# Design review: a nanobody against a Pseudorhodoferax HotDog domain protein

The target was the acyl-CoA thioesterase-like N-terminal HotDog domain-containing protein from Pseudorhodoferax sp. Leaf274.

Target sequence: MVAGFAESAATLHLIEAIGGAKFPKCIDFSIDYLRSGRPEDTYASCEIVRLGARVALVQVRCWQGKGPDQPITVARGNFLLTEANP

Starting nanobody, numbered sequentially along the chain: QVQLQESGGGSVQAGGSLTLSCAASGYTSGIASMGWFRQAPGKENEGVAAIFIRSGKTTYADSVKGRFTISRDNAKDTVYLRMNSLKPEDTAIYYCASLHWRRRSRVFDAYWGQGTQVTVSS

Computed backbone of the complex, before any changes:
């Protein structure tokens, strides 16, 4: 669940940033669980770490009530950008 | 923060239609884009459609182009996914997600709902 959400957040961020005609495809995704989540809403903060012509690297922090500076999960993934379309 | 509530899921036969809704509430003024994602049992999460709030531009997965339409009601902070010509392979839990920009930051915050089930029988 959290891993799927983190990937979705990264995908949506990339589409917003580049305005692509297609959804970026996840090449790989690494996730580290820093602490146990509580039974409460979970959110994500995403940052594009590197934006190349064909591949982007995105970092995601999943967090709960204590904000993105105290994440419960951190993830990073490489995404294939199908077409560069500004 | 932002709360997202999906609705409109259900069961239909192949060839049928459904419209999903995602209502956003809370601090909605910073929403940059909204999208729909889906996950079928045993399969990876898949992006379906996205809409950019400022431009109104839309993006679709190849598997749904021509069949699904994402739209937004500006007055209600609600996005819709109209799904036509449904196929059994469209069966999944559909999740709404929103991307919220931060002023003067390269970091975006993302929110998602609880999901709504769509089942398409042959």
């Amino acid at each position: 669940m959290v891993a799927g959400f983190a990937e979705s957040a990264a995908t949506l961020h990339l589409i917003e940033a580049i305005g692509g005609a297609k959804f970026p495809k996840c090449i790989d995704f690494s996730i580290d669980y820093l602490r146990s989540g509580r039974p409460e809403d979970t959110y994500a903060s995403c940052e594009i770490v590197r934006l190349g012509a064909r591949v982007a690297l995105v970092q995601v922090r999943c967090w709960q009530g204590k904000g993105p500076d105290q994440p419960i999960t951190v993830a990073r993934g490489n995404f294939l950008l199908t077409e560069a379309n500004p | 923060q932002v709360q997202l509530q999906e609705s409109g899921g259900g069961s239909v036969q192949a060839g049928g239609s459904l419209t999903l809704s995602c209502a956003a509430s809370g601090y909605t003024s910073g929403i940059a884009s909204m999208g729909w994602f889906r996950q079928a049992p045993g399969k990876e999460n898949e992006g379906v459609a996205a809409i950019f709030i400022r431009s109104g531009k839309t993006t679709y997965a190849d598997s749904v182009k021509g069949r699904f339409t994402i739209s937004r009601d500006n007055a209600k902070d609600t996005v819709y996914l109209r799904m036509n010509s449904l196929k059994p392979e469209d069966t999944a839990i559909y999740y709404c997600a929103s991307l919220h920009w931060r002023r003067r930051s390269r970091v975006f915050d993302a929110y998602w709902g609880q999901g709504t089930q769509v089942t398409v029988s042959s």

The structures and binding effects described here, however plausible, were computed rather than measured.

## Trial 1

In the binder's CDR3, Arg102 was mutated to Asn and Phe108 to Tyr. Arg102 had hydrogen-bonded to target Ser45, while Phe108 lay against target His13 and paired backbones with Cys46. Were the binder to take on both mutations, the predicted result would be essentially no change in binding.

Asn102 found no stable partner, and Tyr108 kept His13 but lost the backbone bond, suggesting that neither hydrogen bond was essential. The starting design remained the template.

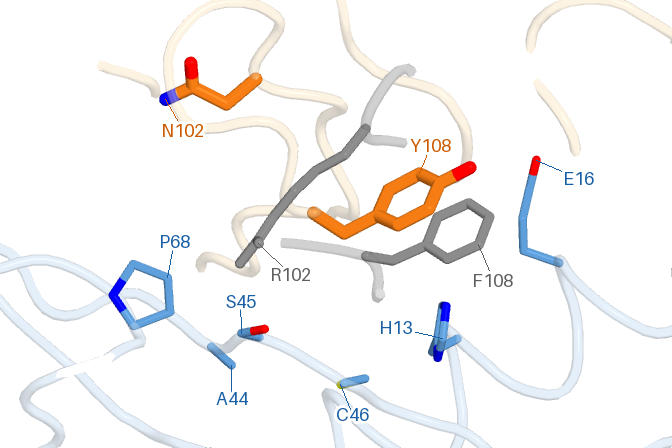
Phe108 to Tyr and Arg102 to Asn near target His13, Ser45 and Cys46, with old side chains gray, new ones orange and target residues blue. Only one of the repeated predictions is pictured each time, with dashes for its possible hydrogen bonds; the discussion ignores those that don't recur across predictions.

## Trial 2

CDR3 Arg106, salt-bridged to target Glu47, was mutated to Thr, and Tyr111, resting on target Tyr43, to Leu. Taken as a pair, the mutations seemed likely to bind the target less tightly than the template did.

The variant could not be placed reliably on the target, so blaming the missing charge or ring would be conjecture. Neither mutation was kept.

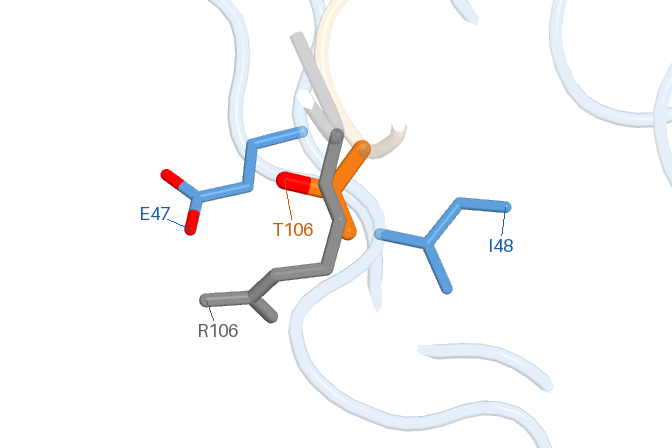
Arg106 to Thr, with target Glu47 and Ile48.

## Trial 3

CDR1 Ser33, which only grazed target Leu12 and Glu16, was mutated to Thr. The variant's predicted affinity for the target increased.

Thr33 settled against Leu12 and hydrogen-bonded to Glu16. Its methyl and hydroxyl groups probably suited a helix face where a hydrophobic residue adjoins an acidic one. This variant became the template.

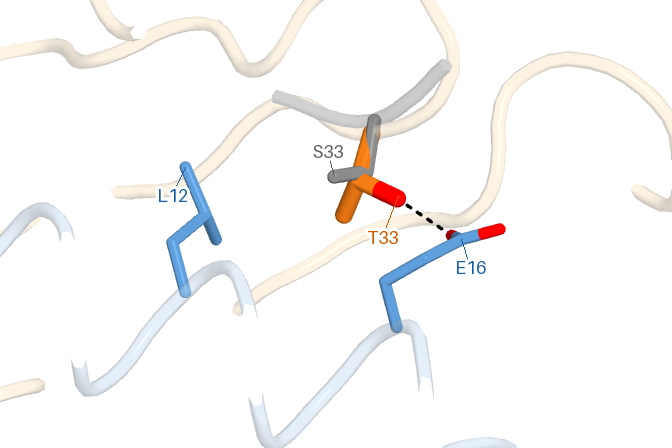
Ser33 to Thr, with target Leu12 and Glu16.

## Trial 4

CDR2 Lys57 was mutated to Arg and CDR3 Asp109 to Ile. They had hydrogen-bonded to the target's Gly19 backbone and Ser45, respectively. With both mutations, the binder was expected to bind more tightly.

Arg57 preserved the Gly19 bond, Ile109 met target Trp63, and binder Tyr95 reached target Met1. Replacing a charge with a hydrophobic group beside Trp63 plausibly helped, although neither mutation was tested alone. Both entered the template.

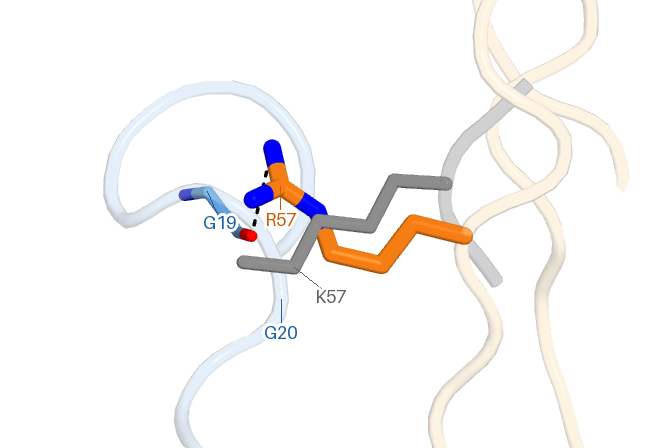
Lys57 to Arg, with target Gly19 and Gly20.

## Trial 5

In CDR3, Leu99 was mutated to Val and Phe108 to Ile. Leu99 had touched target Leu12, Phe108 had touched His13, and both reached Glu16. Adopting the pair would, by prediction, bring a loss of binding.

The replacements kept Leu12 and His13, but neither reached Glu16. Smaller, beta-branched side chains probably covered the helix less fully. The template stood.

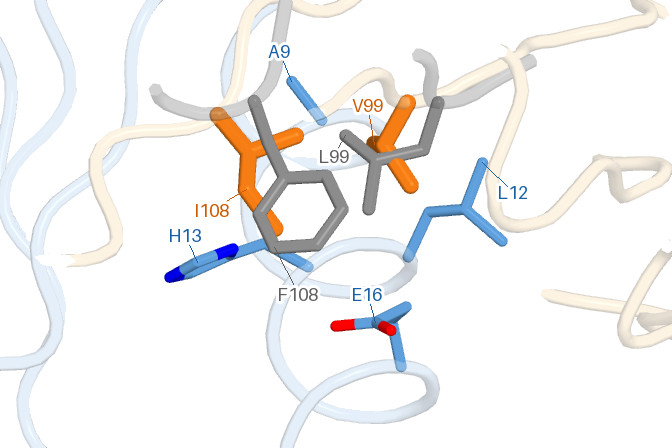
Leu99 to Val and Phe108 to Ile, with target Leu12, His13 and Glu16.

## Trial 6

CDR1 Gly35, in faint contact with target Leu12, was mutated to Glu, and Phe108, against target His13 and Glu16, to Ser. In the model, this variant appeared to bind less tightly than the template.

The binder adopted a different pose, with Glu35 hydrogen-bonding to target Ser8, and Ser108 to target His13 and the Ala44 backbone. These bonds perhaps could not offset losing a ring and introducing a charge near Leu12. Both mutations were dropped.

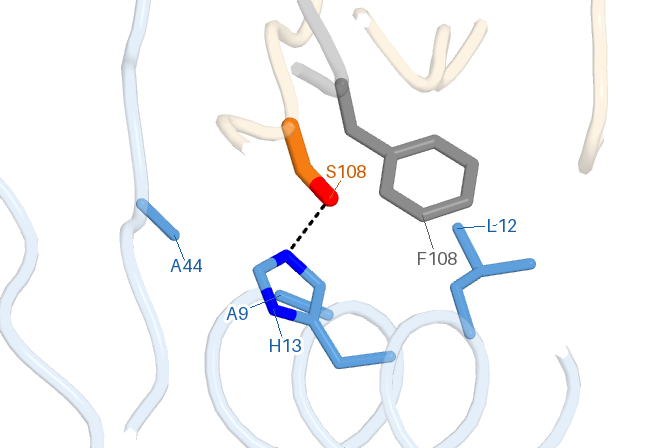
Phe108 to Ser near target His13 and Ala44, with the old binder laid onto the new pose.

## Trial 7

CDR2 Phe52 was mutated to Val and CDR3 Val107 to Leu. Phe52 had covered target Ile15, Glu16, Gly19 and Gly20, whereas Val107 had no lasting contact. The variant's computed affinity rose.

Val52 only skimmed that patch, and Leu107 brushed target Ser45 and Pro68. Binder Thr59 gained target Lys22 and moved its hydrogen bond from the Gly20 backbone to that of Phe23. Binder Phe108 gained a backbone bond to target Ser45, while Arg57 lost its Gly19 bond. Removing the ring may have let neighbors seat better, but Leu107 could also have contributed. Both mutations joined the template.

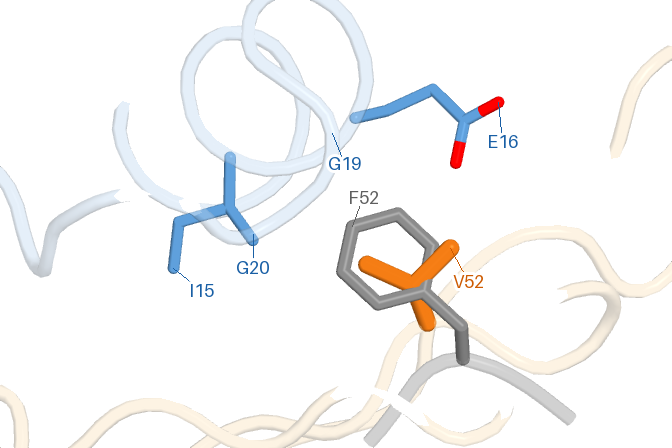
Phe52 to Val, with target Ile15, Glu16, Gly19 and Gly20.

## Trial 8

CDR1 Ala32, against target Glu16, was mutated to Tyr, and Val52, lightly touching the target's Ile15 patch, to Gly. With these mutations, the binder was expected to bind far less tightly.

Tyr32 kept Glu16 and Gly52 scarcely reached it. Binder Ala50, Thr59 and Phe108 lost their Ile15 contact, Phe23 bond and Glu16 contact, respectively. Tyrosine may have crowded the helix, or glycine loosened CDR2. The template was retained.

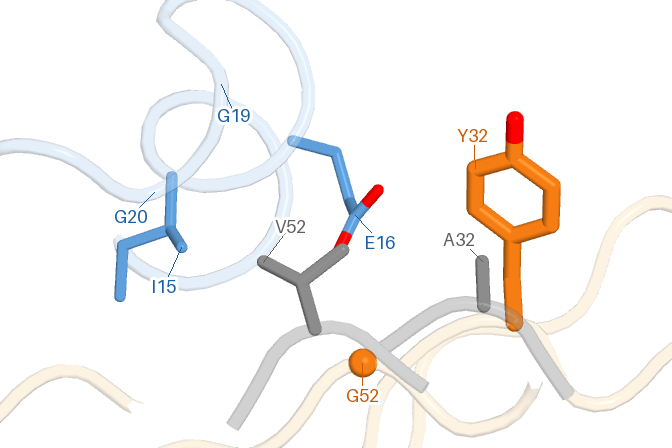
Ala32 to Tyr and Val52 to Gly, with target Ile15 and Glu16.

## Trial 9

Binder Leu107, which brushed target Ser45 and Pro68, was mutated to Pro, and Phe108, which engaged target His13, Glu16 and Ser45, to Ile. Were both adopted, the modelled result would be weaker binding.

Both new residues made only glancing contacts around Ser45, and Ile108 no longer held the helix. Proline may have distorted CDR3 beside the target strand, compounding the ring's removal. Neither was kept.

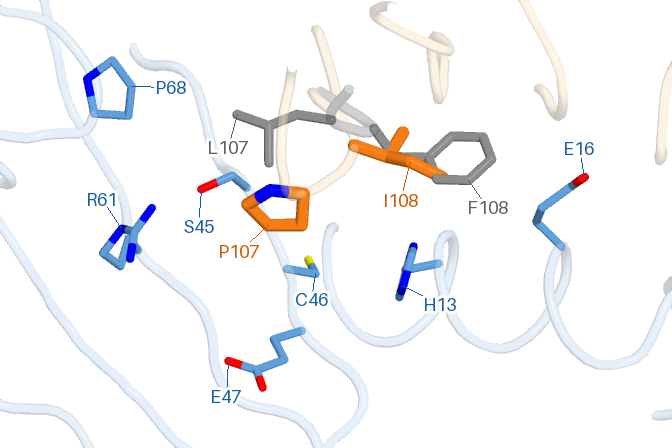
Leu107 to Pro and Phe108 to Ile, with target His13, Glu16 and Ser45.

## Trial 10

In CDR2, Arg57 was mutated to Val and Thr59 to Arg. Arg57 had grazed target Gly19, while Thr59 sat among target Ile15, Gly20, Lys22 and Phe23, bonded to the Phe23 backbone. Taken together, the mutations were predicted to loosen binding.

Val57 brushed Gly20. Arg59 bonded to the target's Ala21 backbone instead and lost Ile15. A long side chain probably fitted poorly here, despite a new salt bridge between binder Asp62 and target Lys22. The template was unchanged.

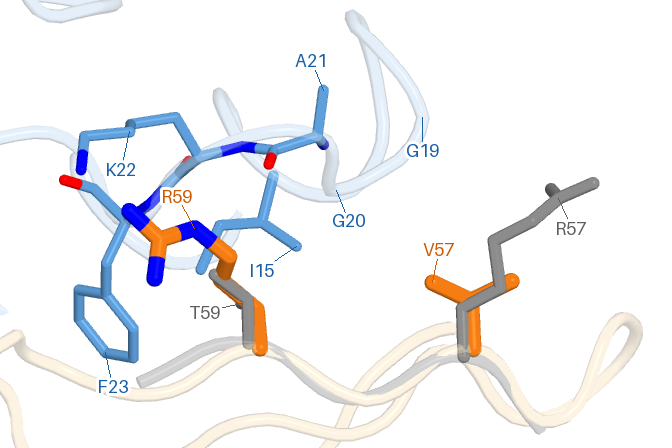
Arg57 to Val and Thr59 to Arg, with target Ile15 and Gly19 through Phe23.

## Trial 11

Binder Thr59, bonded to the target's Phe23 loop, was mutated to Phe, and Tyr111, against target Tyr43, to Trp. The variant's predicted affinity fell sharply.

Trp111 retained Tyr43. Phe59 touched target Ile15, Gly19 and Phe23 but had no hydroxyl for the backbone bond. That loss probably mattered, although either larger side chain could have disturbed the fit. Both were discarded.

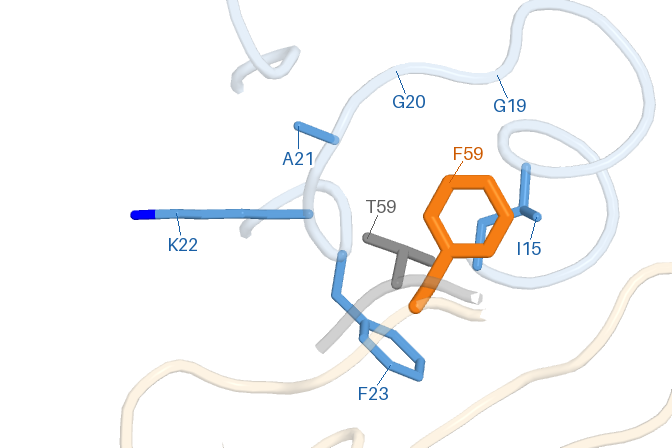
Thr59 to Phe, with target Ile15, Gly19 and Phe23.

## Trial 12

CDR3 Leu99, spanning target Leu12, His13 and Glu16, was mutated to Ile, and Ile109, against target Trp63, to Met. With this pair, the binder was expected to bind less tightly.

Met109 kept Trp63, but Ile99 missed His13, and binder Phe108 exchanged its Ser45 bond for one with target Cys46. Branching nearer the backbone at position 99 may have suited the helix less well, as with valine. The template stood.

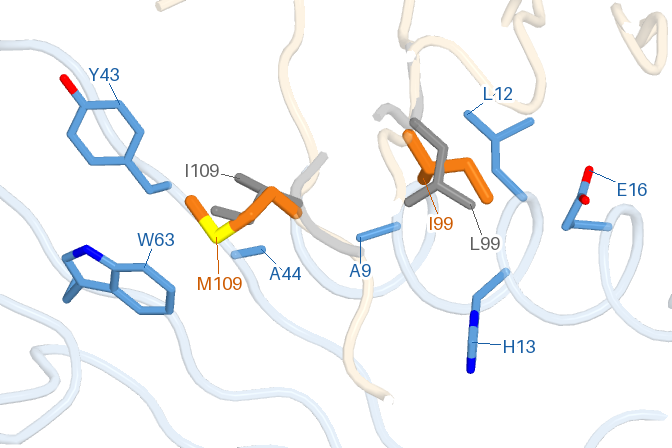
Leu99 to Ile and Ile109 to Met, with target Leu12, His13 and Trp63.

## Trial 13

At the same binder positions, facing the target helix and Trp63, Leu99 was mutated to Pro and Ile109 to Phe. Taking on both would, by prediction, cause a large loss of binding.

Pro99 retained only target Leu12, and Phe109 left Trp63, merely grazing Ala44. Binder Thr33, Phe108 and Ala110 lost their hydrogen bonds to target Glu16, Ser45 and Ala44, suggesting disruption along both helix and strand. Neither mutation was carried forward.

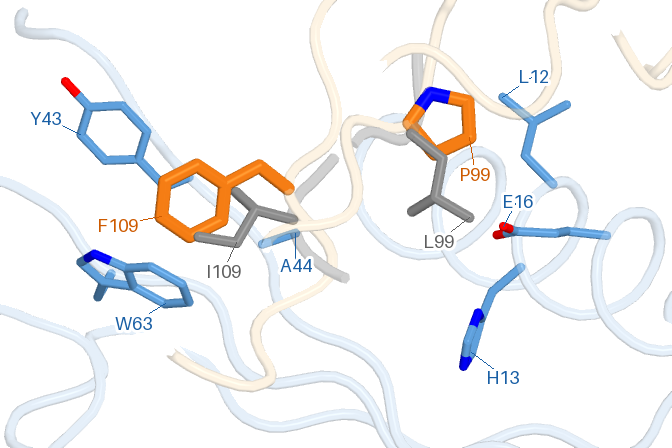
Leu99 to Pro and Ile109 to Phe, with target Leu12, Ala44 and Trp63.

## Trial 14

CDR2 Arg57, just reaching target Gly19, was mutated to Thr, and Thr59, bonded to target Phe23, to Met. As modelled, this variant seemed to hold the target less tightly than the template did.

Thr57 had no persistent partner. Met59 touched target Ile15, Gly20 and Ala21 but gave up Lys22 and Phe23, again suggesting a role for threonine's hydroxyl at position 59. The template was retained.

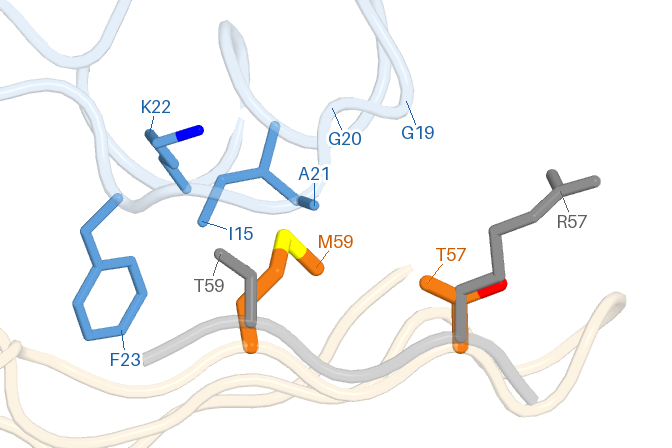
Arg57 to Thr and Thr59 to Met, with target Ile15 and Gly19 through Phe23.

## Trial 15

CDR3 Ser98, in marginal contact with target Leu12, was mutated to Tyr. The variant's computed affinity decreased.

Tyr98 engaged Leu12 no better, while binder Phe108 lost its Ser45 bond and Ala110 its packing against target Ala44. The added bulk probably nudged CDR3 away from the strand. Serine stayed.

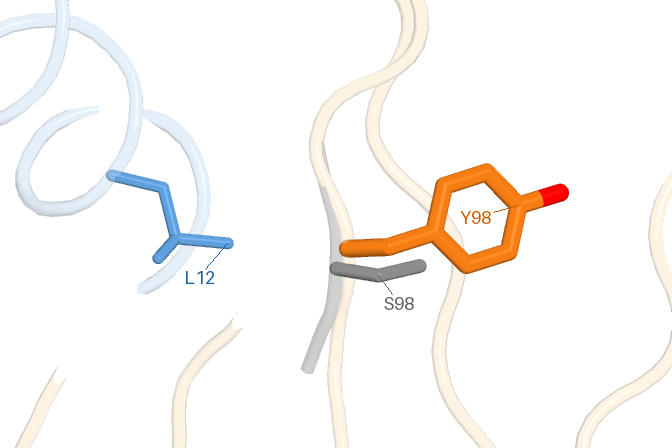
Ser98 to Tyr, with target Leu12.

## Trial 16

Binder Arg57, which grazed target Gly19, was mutated to Glu, and Phe108, which engaged target His13, Glu16 and Ser45, to Arg. With both, the binder was expected to bind much less tightly.

Glu57 touched target Gly20, and Arg108 kept the helix contacts and formed a salt bridge with Glu16. However, the Ser45 bond disappeared, as did binder Thr33's bond to Glu16. Arginine may have competed with Thr33, though the charge reversal at position 57 could share the blame. Neither was kept.

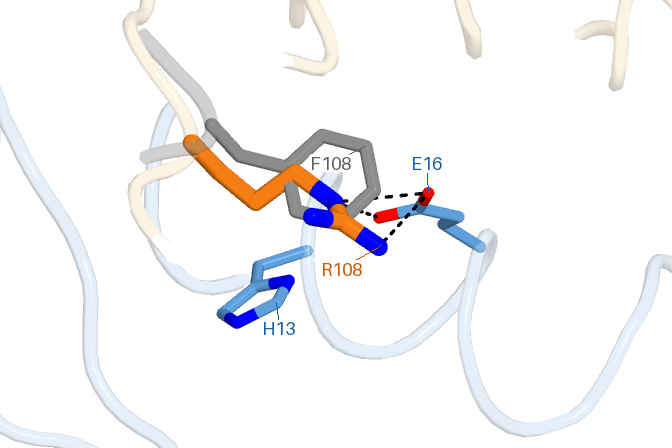
Phe108 to Arg, with target His13 and Glu16.

## The final design and the target's preferences

The best design came from trial 7 and was predicted to bind far better than the start. It carried Ser33 to Thr, Phe52 to Val, Lys57 to Arg, Val107 to Leu and Asp109 to Ile.

Final sequence: QVQLQESGGGSVQAGGSLTLSCAASGYTSGIATMGWFRQAPGKENEGVAAIVIRSGRTTYADSVKGRFTISRDNAKDTVYLRMNSLKPEDTAIYYCASLHWRRRSRLFIAYWGQGTQVTVSS

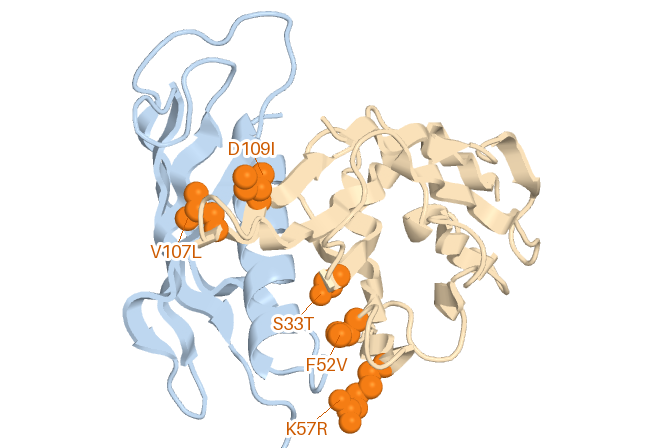
The final complex, with the target pale blue, the binder pale orange and the mutated side chains as orange spheres.

Along the target helix bearing Leu12, His13 and Glu16, the predictions favored threonine at binder position 33, leucine at 99 and an aromatic ring at 108. At the Phe23 loop they favored the small, hydrogen-bonding Thr59, with a modest valine at 52. Against the strands they favored hydrophobic Ile109 on target Trp63, Tyr111 on Tyr43, and backbone pairing between binder Ala110 and target Ala44. Framework Phe37, Asn45 and Trp112 added support around target Phe5 and Ser8.

The predictions disfavored bulk at binder positions 32, 59 and 98, glycine at 52, proline at 99 or 107, and trading the ring at 108 for polar contacts. Only the mutations at 33 and 98 were tested alone, so the other preferences remain tentative.